# Editing a minibinder against an Fe-S cluster assembly protein

The binder covers a surface of short helices and neighbouring strands and loops on an Fe-S cluster assembly protein from Enterobacterales. Here aromatic and aliphatic side chains lie among polar groups available for hydrogen bonding.

Target sequence: MKNDITKNIHYISTKHVSWNGLTLTDAAAQQILHLKNKDPNILGLKVTIKKSGCAGFTYLMDKVISLDDNILMYEHNGAKLFVPLYAMPFIDGTELDYVREGLNHMFKFNNPQAQHSCGCGESFSI

Starting binder, 94 residues: GEEEARERYIEILREAISLLEALEEIEAEEIRERLREIVEKARRLARENPAMRDEAYKLAYDLNYFLEYAKDKEEQEFYRKPTLRKLKRWLAEQ

Modelled complex:
């Protein structure tokens, strides 16, 4: 039944979608393209969440080699960002940036739904 | 007219909000049954009223998403807050 439900969601998505979607800054897009140039098997990055012990959530990022069903794709300058449908209620509207933090560069999640971070900076609540 | 369709949309939206606010007091299958009814009300409004068609179909989409992903009480509680937040935002925009 997932395929039937996915078809219904996808059909509604193209015409009467309730998701605002995610965006990428130029810097984030360039970093994704850099990763793809180093490993041509990479299609893009996936963002999802896991439940955090602070009554919130932690962002998870993975490289995408192959596509699964029930996943949305957002694109900027040829860079692709994938989000599983199950995560969309929590991260819809997020801008993915790539910034310098101290001595390292890292992806940064600007999520308008996030109210507070736990002290780690990679966790949020809504 | 347009005002009548908007008033009906608001009524359906408030019905959904009230149901999700009372979630812990209602059994999971009864929540699902009531949501299916609300989804059908929204779809009917959309089919019959061009003025609220986009809004009504988006409401039906979100509630159907909830039905798909929130089948038991634990899942319903997991998705409750982001769903309520969006519905309340849509109500405030009216």
């Amino acid at each position: 039944m997932k395929n039937d439900i996915t078809k219904n969601i996808h059909y509604i998505s193209t015409k009467h979608v309730s998701w605002n979607g995610l965006t990428l800054t130029d810097a984030a897009a360039q970093q994704i393209l850099h990763l793809k140039n180093k490993d041509p098997n990479i299609l893009g990055l996936k963002v999802t969440i896991k439940k955090s012990g602070c009554a919130g959530f932690t962002y998870l990022m993975d490289k995408v080699i192959s596509l699964d069903d029930n996943i949305l794709m957002y694109e900027h300058n040829g860079a692709k960002l994938f989000v599983p449908l199950y995560a969309m209620p929590f991260i819809d509207g997020t801008e993915l940036d790539y910034v310098r933090e101290g001595l390292n560069h890292m992806f940064k999640f600007n999520n308008p739904q996030a109210q507070h971070s736990c002290g780690c900076g990679e966790s949020f609540s809504i | 007219g347009e005002e009548e369709a908007r008033e009906r949309y608001i009524e359906i939206l408030r019905e959904a909000i009230s149901l999700l606010e009372a979630l812990e007091e209602i059994e999971a299958e009864e929540i699902r049954e009531r949501l299916r009814e609300i989804v059908e009300k929204a779809r009917r409004l959309a089919r019959e009223n061009p003025a609220m068609r986009d809004e009504a179909y988006k409401l039906a989409y979100d509630l159907n998403y909830f039905l798909e992903y929130a089948k038991d009480k634990e899942e319903q509680e997991f998705y409750r807050k982001p769903t309520l937040r969006k519905l309340k935002r849509w109500l405030a925009e009216q």

The binder meets this surface with its third and fourth helices. All structures and binding outcomes here are computed predictions, not measurements.

## K58E

Does K58E make this a better or a worse binder?

Result: A far worse binder is predicted. Lys58, on binder helix 3, rests against target Ser18, whereas the glutamate candidate has no reliable docking position. The shorter side chain or the reversed charge could be responsible.

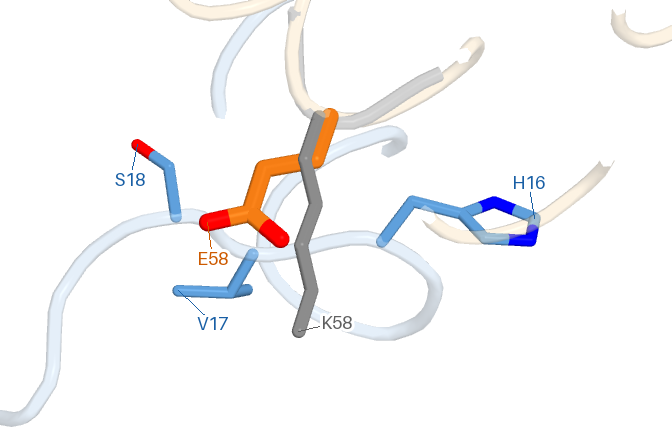
K58E overlaid on the earlier pose near target His16, Val17 and Ser18, with the old side chain gray, the new one orange and target residues blue. Dashes in these pictures mark polar contacts in a single prediction; the text goes by what most predictions agree on, which may be fewer bonds.

## Y65H

Would the Y65H candidate bind less or more avidly than the working design?

Result: Much less avidly, by prediction. Tyr65, on binder helix 3, touches target Trp19, Leu85 and Pro89 and hydrogen-bonds to the backbone of Leu85 and Tyr86. Histidine yields no convincing complex, perhaps because its more polar ring suits this greasy patch poorly.

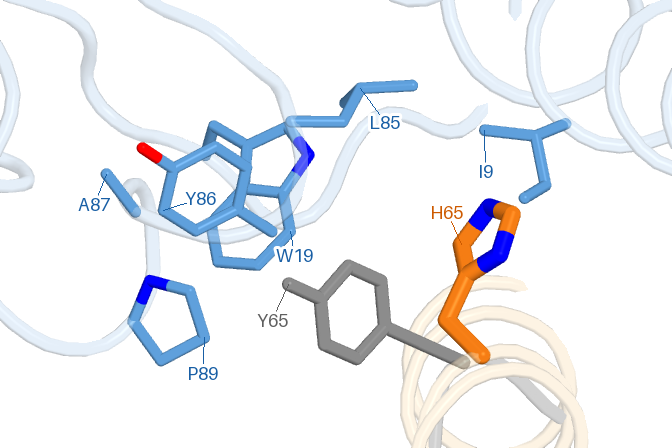
Y65H overlaid on the earlier pose near target Trp19, Leu85, Tyr86 and Pro89.

## K86N

Should K86N be a priority when choosing binders to make?

Result: No; predicted binding falls sharply. Lys86, on binder helix 4, hydrogen-bonds to both the side chain and backbone of target Ser18. Asparagine can also donate hydrogen bonds but probably cannot reach as far, and the binder's placement becomes uncertain.

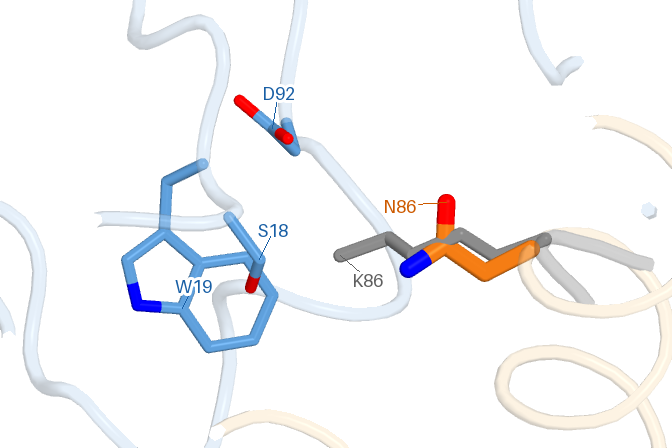
K86N overlaid on the earlier pose near target Ser18, Trp19 and Asp92.

## Y65V

Is the binder better or worse with Y65V?

Result: Far better, as modelled. Binder Val65 keeps only the contact with target Leu85, giving up tyrosine's backbone hydrogen bonds and its packing against Trp19 and Pro89. Meanwhile, binder Tyr69 gains a contact with target Leu85. A compact, nonpolar residue may let the helix settle more comfortably, outweighing the lost interactions. Y65V enters the working design.

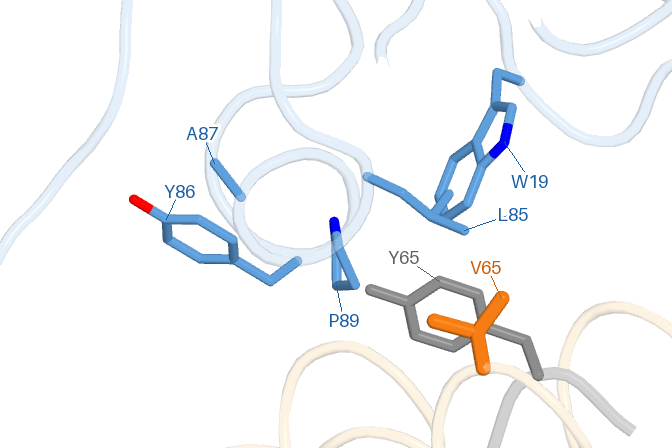
Y65V beside target Trp19, Leu85, Tyr86 and Pro89.

## K86V

Does adding K86V make the working design bind less or more avidly?

Result: Far less avidly, the prediction says. Binder Lys86 now lies against target Ser18 as well as hydrogen-bonding to it. Valine's short hydrocarbon side chain cannot form those bonds, which may explain why no dependable complex emerges.

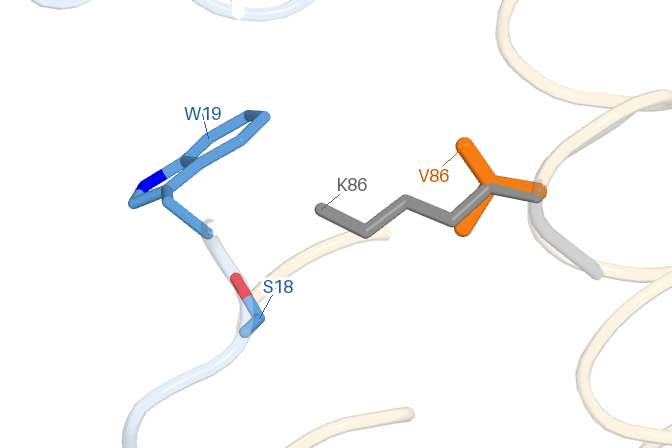
K86V overlaid on the earlier pose near target Ser18 and Trp19.

## K86T

Does K86T deserve priority?

Result: No; computed binding drops steeply. Threonine offers a hydroxyl, but probably holds it too near the binder's backbone to replace lysine's bonds to target Ser18. The candidate cannot be placed reliably.

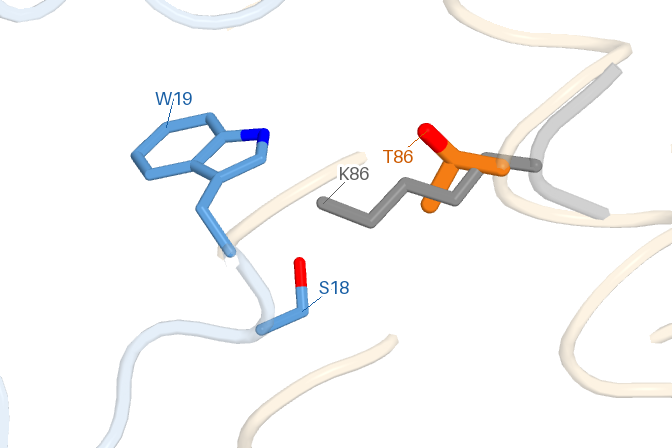
K86T beside target Ser18 and Trp19.

## Y69V

Could you assess whether Y69V gives a better or a worse binder?

Result: A much worse one is expected. Tyr69, on binder helix 3, lies against target Leu85 and Tyr86, and with valine the docking becomes doubtful. The same swap that helps one turn away, at binder position 65, here seems to remove a ring needed to span two target residues.

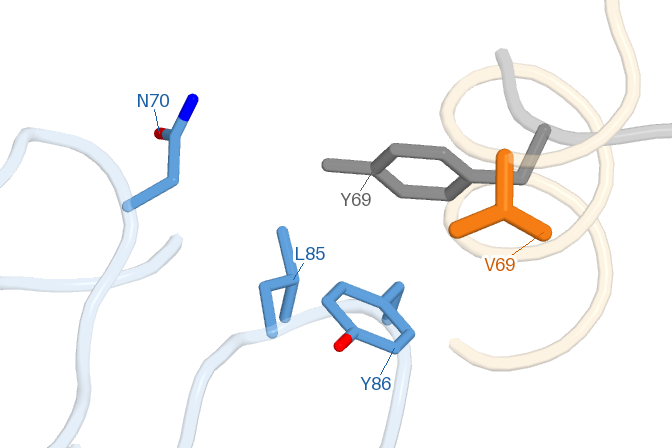
Y69V beside target Asn70, Leu85 and Tyr86.

## D62Y

Will the D62Y candidate hold the target less or more avidly?

Result: Much less avidly, in the model. Asp62, on binder helix 3, hydrogen-bonds to target Ser18. Tyrosine replaces a compact, charged acceptor with a bulky ring, and no clear binding arrangement remains. Loss of the bond or crowding could account for this.

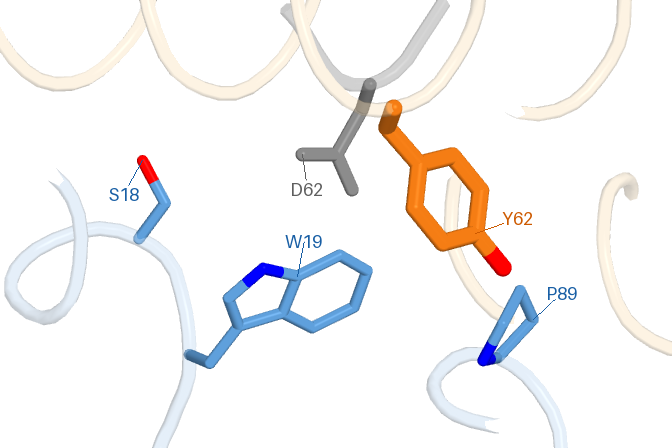
D62Y beside target Ser18, Trp19 and Pro89.

## Y69Q

Should Y69Q be among the first candidates made?

Result: No; expected binding falls a long way. Glutamine is longer than valine, yet this candidate also lacks a trustworthy fit. Its flexible, polar side chain presumably cannot replace the broad face that binder Tyr69 presents to target Leu85 and Tyr86.

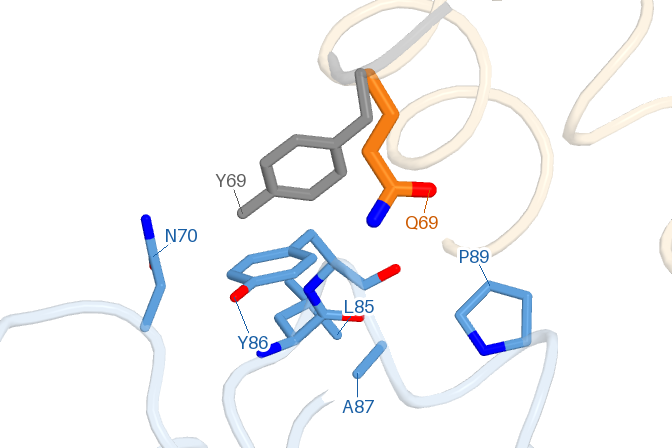
Y69Q overlaid on the earlier pose near target Asn70, Leu85 and Tyr86.

## K86L

Does K86L improve or worsen the binder?

Result: It greatly worsens predicted binding. Leucine favors helices and mimics part of lysine's hydrocarbon stem, but gives no settled complex. This suggests that the amino group of binder Lys86, which bonds to target Ser18, is what matters.

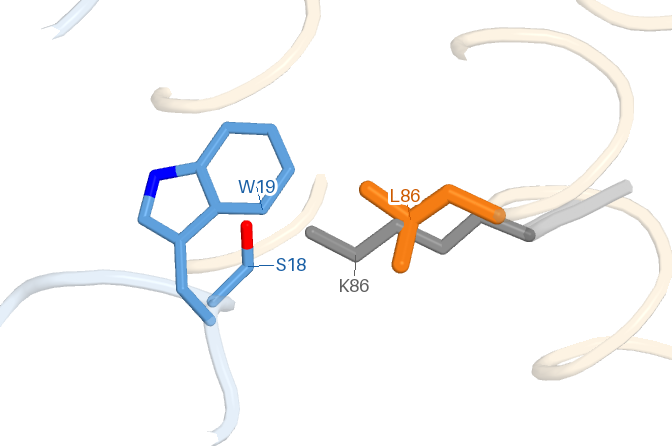
K86L beside target Ser18 and Trp19.

## Y79F

Is binding less or more avid with Y79F?

Result: Far less avid, as computed. Tyr79, on binder helix 4, sits against target Pro89 and Phe90 and hydrogen-bonds to the backbone of target Tyr86. Phenylalanine lacks only the hydroxyl, yet the docking is no longer credible, pointing to that bond as an important anchor.

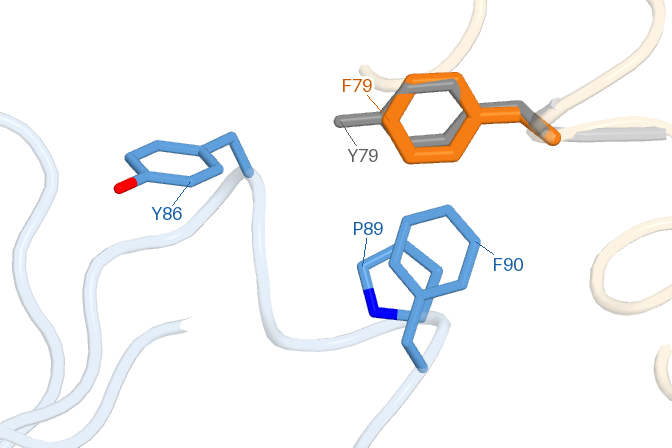
Y79F overlaid on the earlier pose near target Tyr86, Pro89 and Phe90.

## Y79W

Would you prioritize Y79W?

Result: No; modelled binding declines heavily. Tryptophan has both an aromatic surface and a hydrogen-bond donor, but leaves the complex poorly defined. Its donor sits differently on a larger ring, so it probably cannot reproduce the bond from binder Tyr79 to the backbone of target Tyr86.

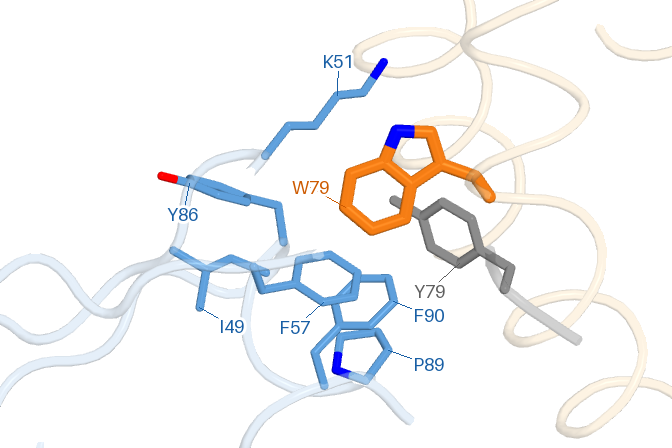
Y79W beside target Phe57, Tyr86, Pro89 and Phe90.

## Y69E

Does Y69E yield a better or a worse binder?

Result: A far worse one, by prediction. Glutamate removes the binder ring that covers target Leu85 and Tyr86, and no secure placement is found. Burying a charge there may add a penalty, although the neutral replacements suggest that losing the ring is enough.

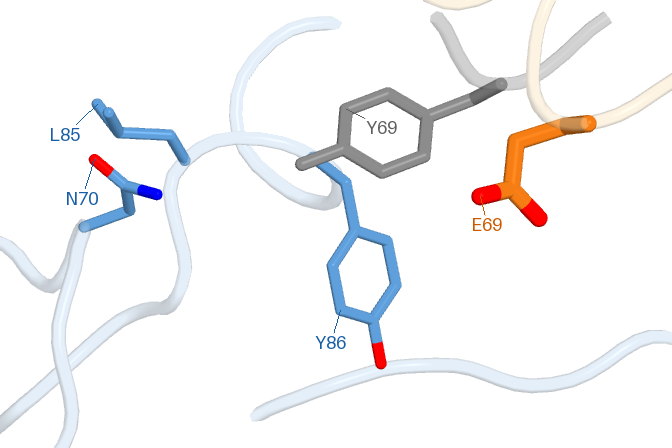
Y69E beside target Asn70, Leu85 and Tyr86.

## W90Y

Can you tell whether the W90Y candidate binds less or more avidly than the working design?

Result: More avidly, according to the prediction. Trp90, on binder helix 4, leans on target Ser18, which the smaller tyrosine only grazes. Elsewhere, binder Tyr61 gains contact with target Ser18, and binder Arg85 gains a hydrogen bond to the side chain of target Gln113. Binder Val65 and Lys86 lose their packing against target Leu85 and Ser18, respectively, though Lys86 keeps its hydrogen bonds. The benefit may come from this redistribution more than from the new ring itself. W90Y joins Y65V in the working design.

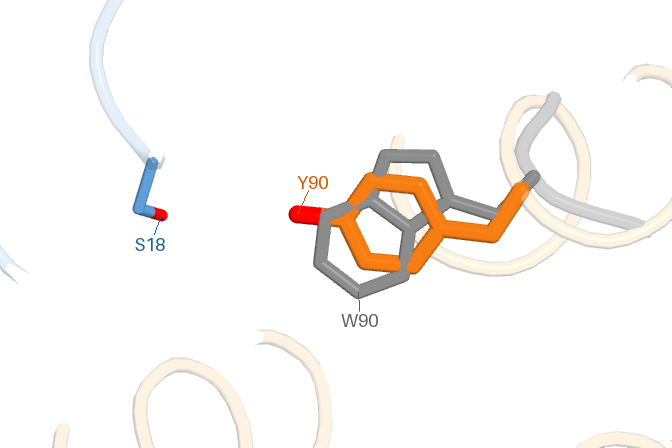
W90Y beside target Ser18, with the old binder overlaid on the new pose.

## A60V

Is there reason to prioritize A60V?

Result: No particular reason; predicted binding is about the same. Neither alanine nor valine at this position on binder helix 3 touches the target consistently. Binder Lys86 picks up a contact with target Trp19 without evident benefit, and the edit is not kept.

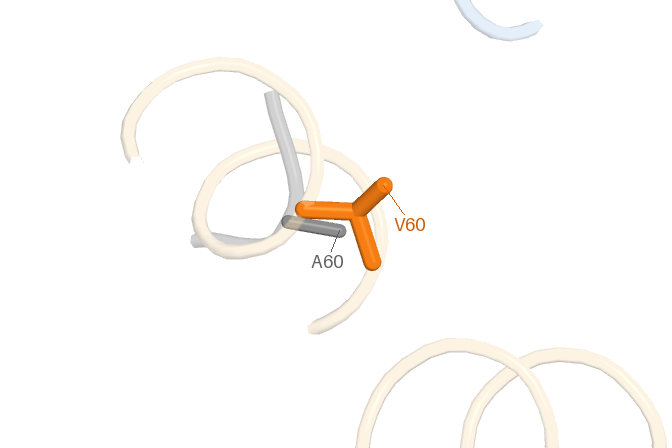
A60V, with no target residue near enough to be drawn.

## Y57R

Does Y57R turn this into a better or a worse binder?

Result: Neither; modelled binding stays comparable. In the working design, Tyr57 on binder helix 3 touches target His10, while arginine finds no lasting partner. The binder shifts, and its Lys86 meets target Trp19. The tyrosine contact appears dispensable, or is offset by the shift. The edit is not carried forward.

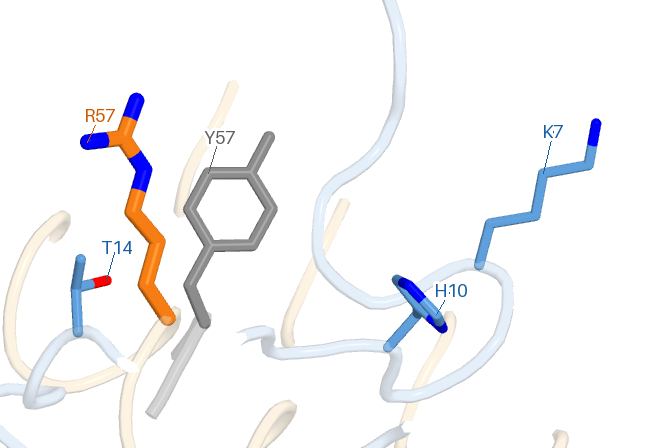
Y57R beside target Lys7, His10 and Thr14.

## Y65V/W90Y

The best design overall carries Y65V/W90Y and is predicted, with a confidently modelled interface, to bind far better than the starting binder.

Final sequence: GEEEARERYIEILREAISLLEALEEIEAEEIRERLREIVEKARRLARENPAMRDEAYKLAYDLNVFLEYAKDKEEQEFYRKPTLRKLKRYLAEQ

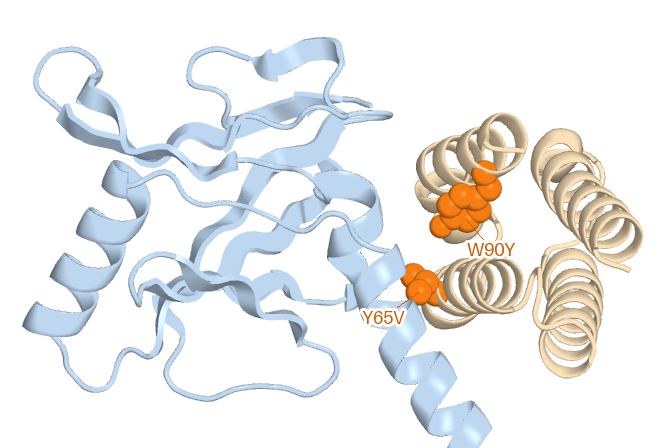
The whole final complex, with the target pale blue, the binder pale orange and the Y65V/W90Y side chains as orange spheres.

## What this target wants from a binder

The predictions favor well-placed hydrogen bonds beside aromatic packing. Target Ser18 is best served by the binder's long Lys86 and compact Asp62, with Lys58 alongside. Binder Tyr69 covers target Leu85 and Tyr86, while binder Tyr79 supplies a ring for target Pro89 and Phe90 and a hydroxyl for the nearby backbone. Smaller side chains are preferred at two binder positions: nonpolar valine at 65 and tyrosine at 90.

Other modelled contacts are untested by edits. Binder Tyr61 bonds to target Trp19, and binder Phe78 meets target Lys51, Phe57 and Phe90. Binder Glu74 forms a salt bridge with target Lys51, and binder Lys81 and Arg85 bond to target Ile126 (through its backbone) and Gln113, respectively.

On the binder, the predictions argue against shortening Lys86, removing the ring at 69, exchanging Tyr79 for phenylalanine or tryptophan, or placing glutamate at 58, tyrosine at 62 or histidine at 65.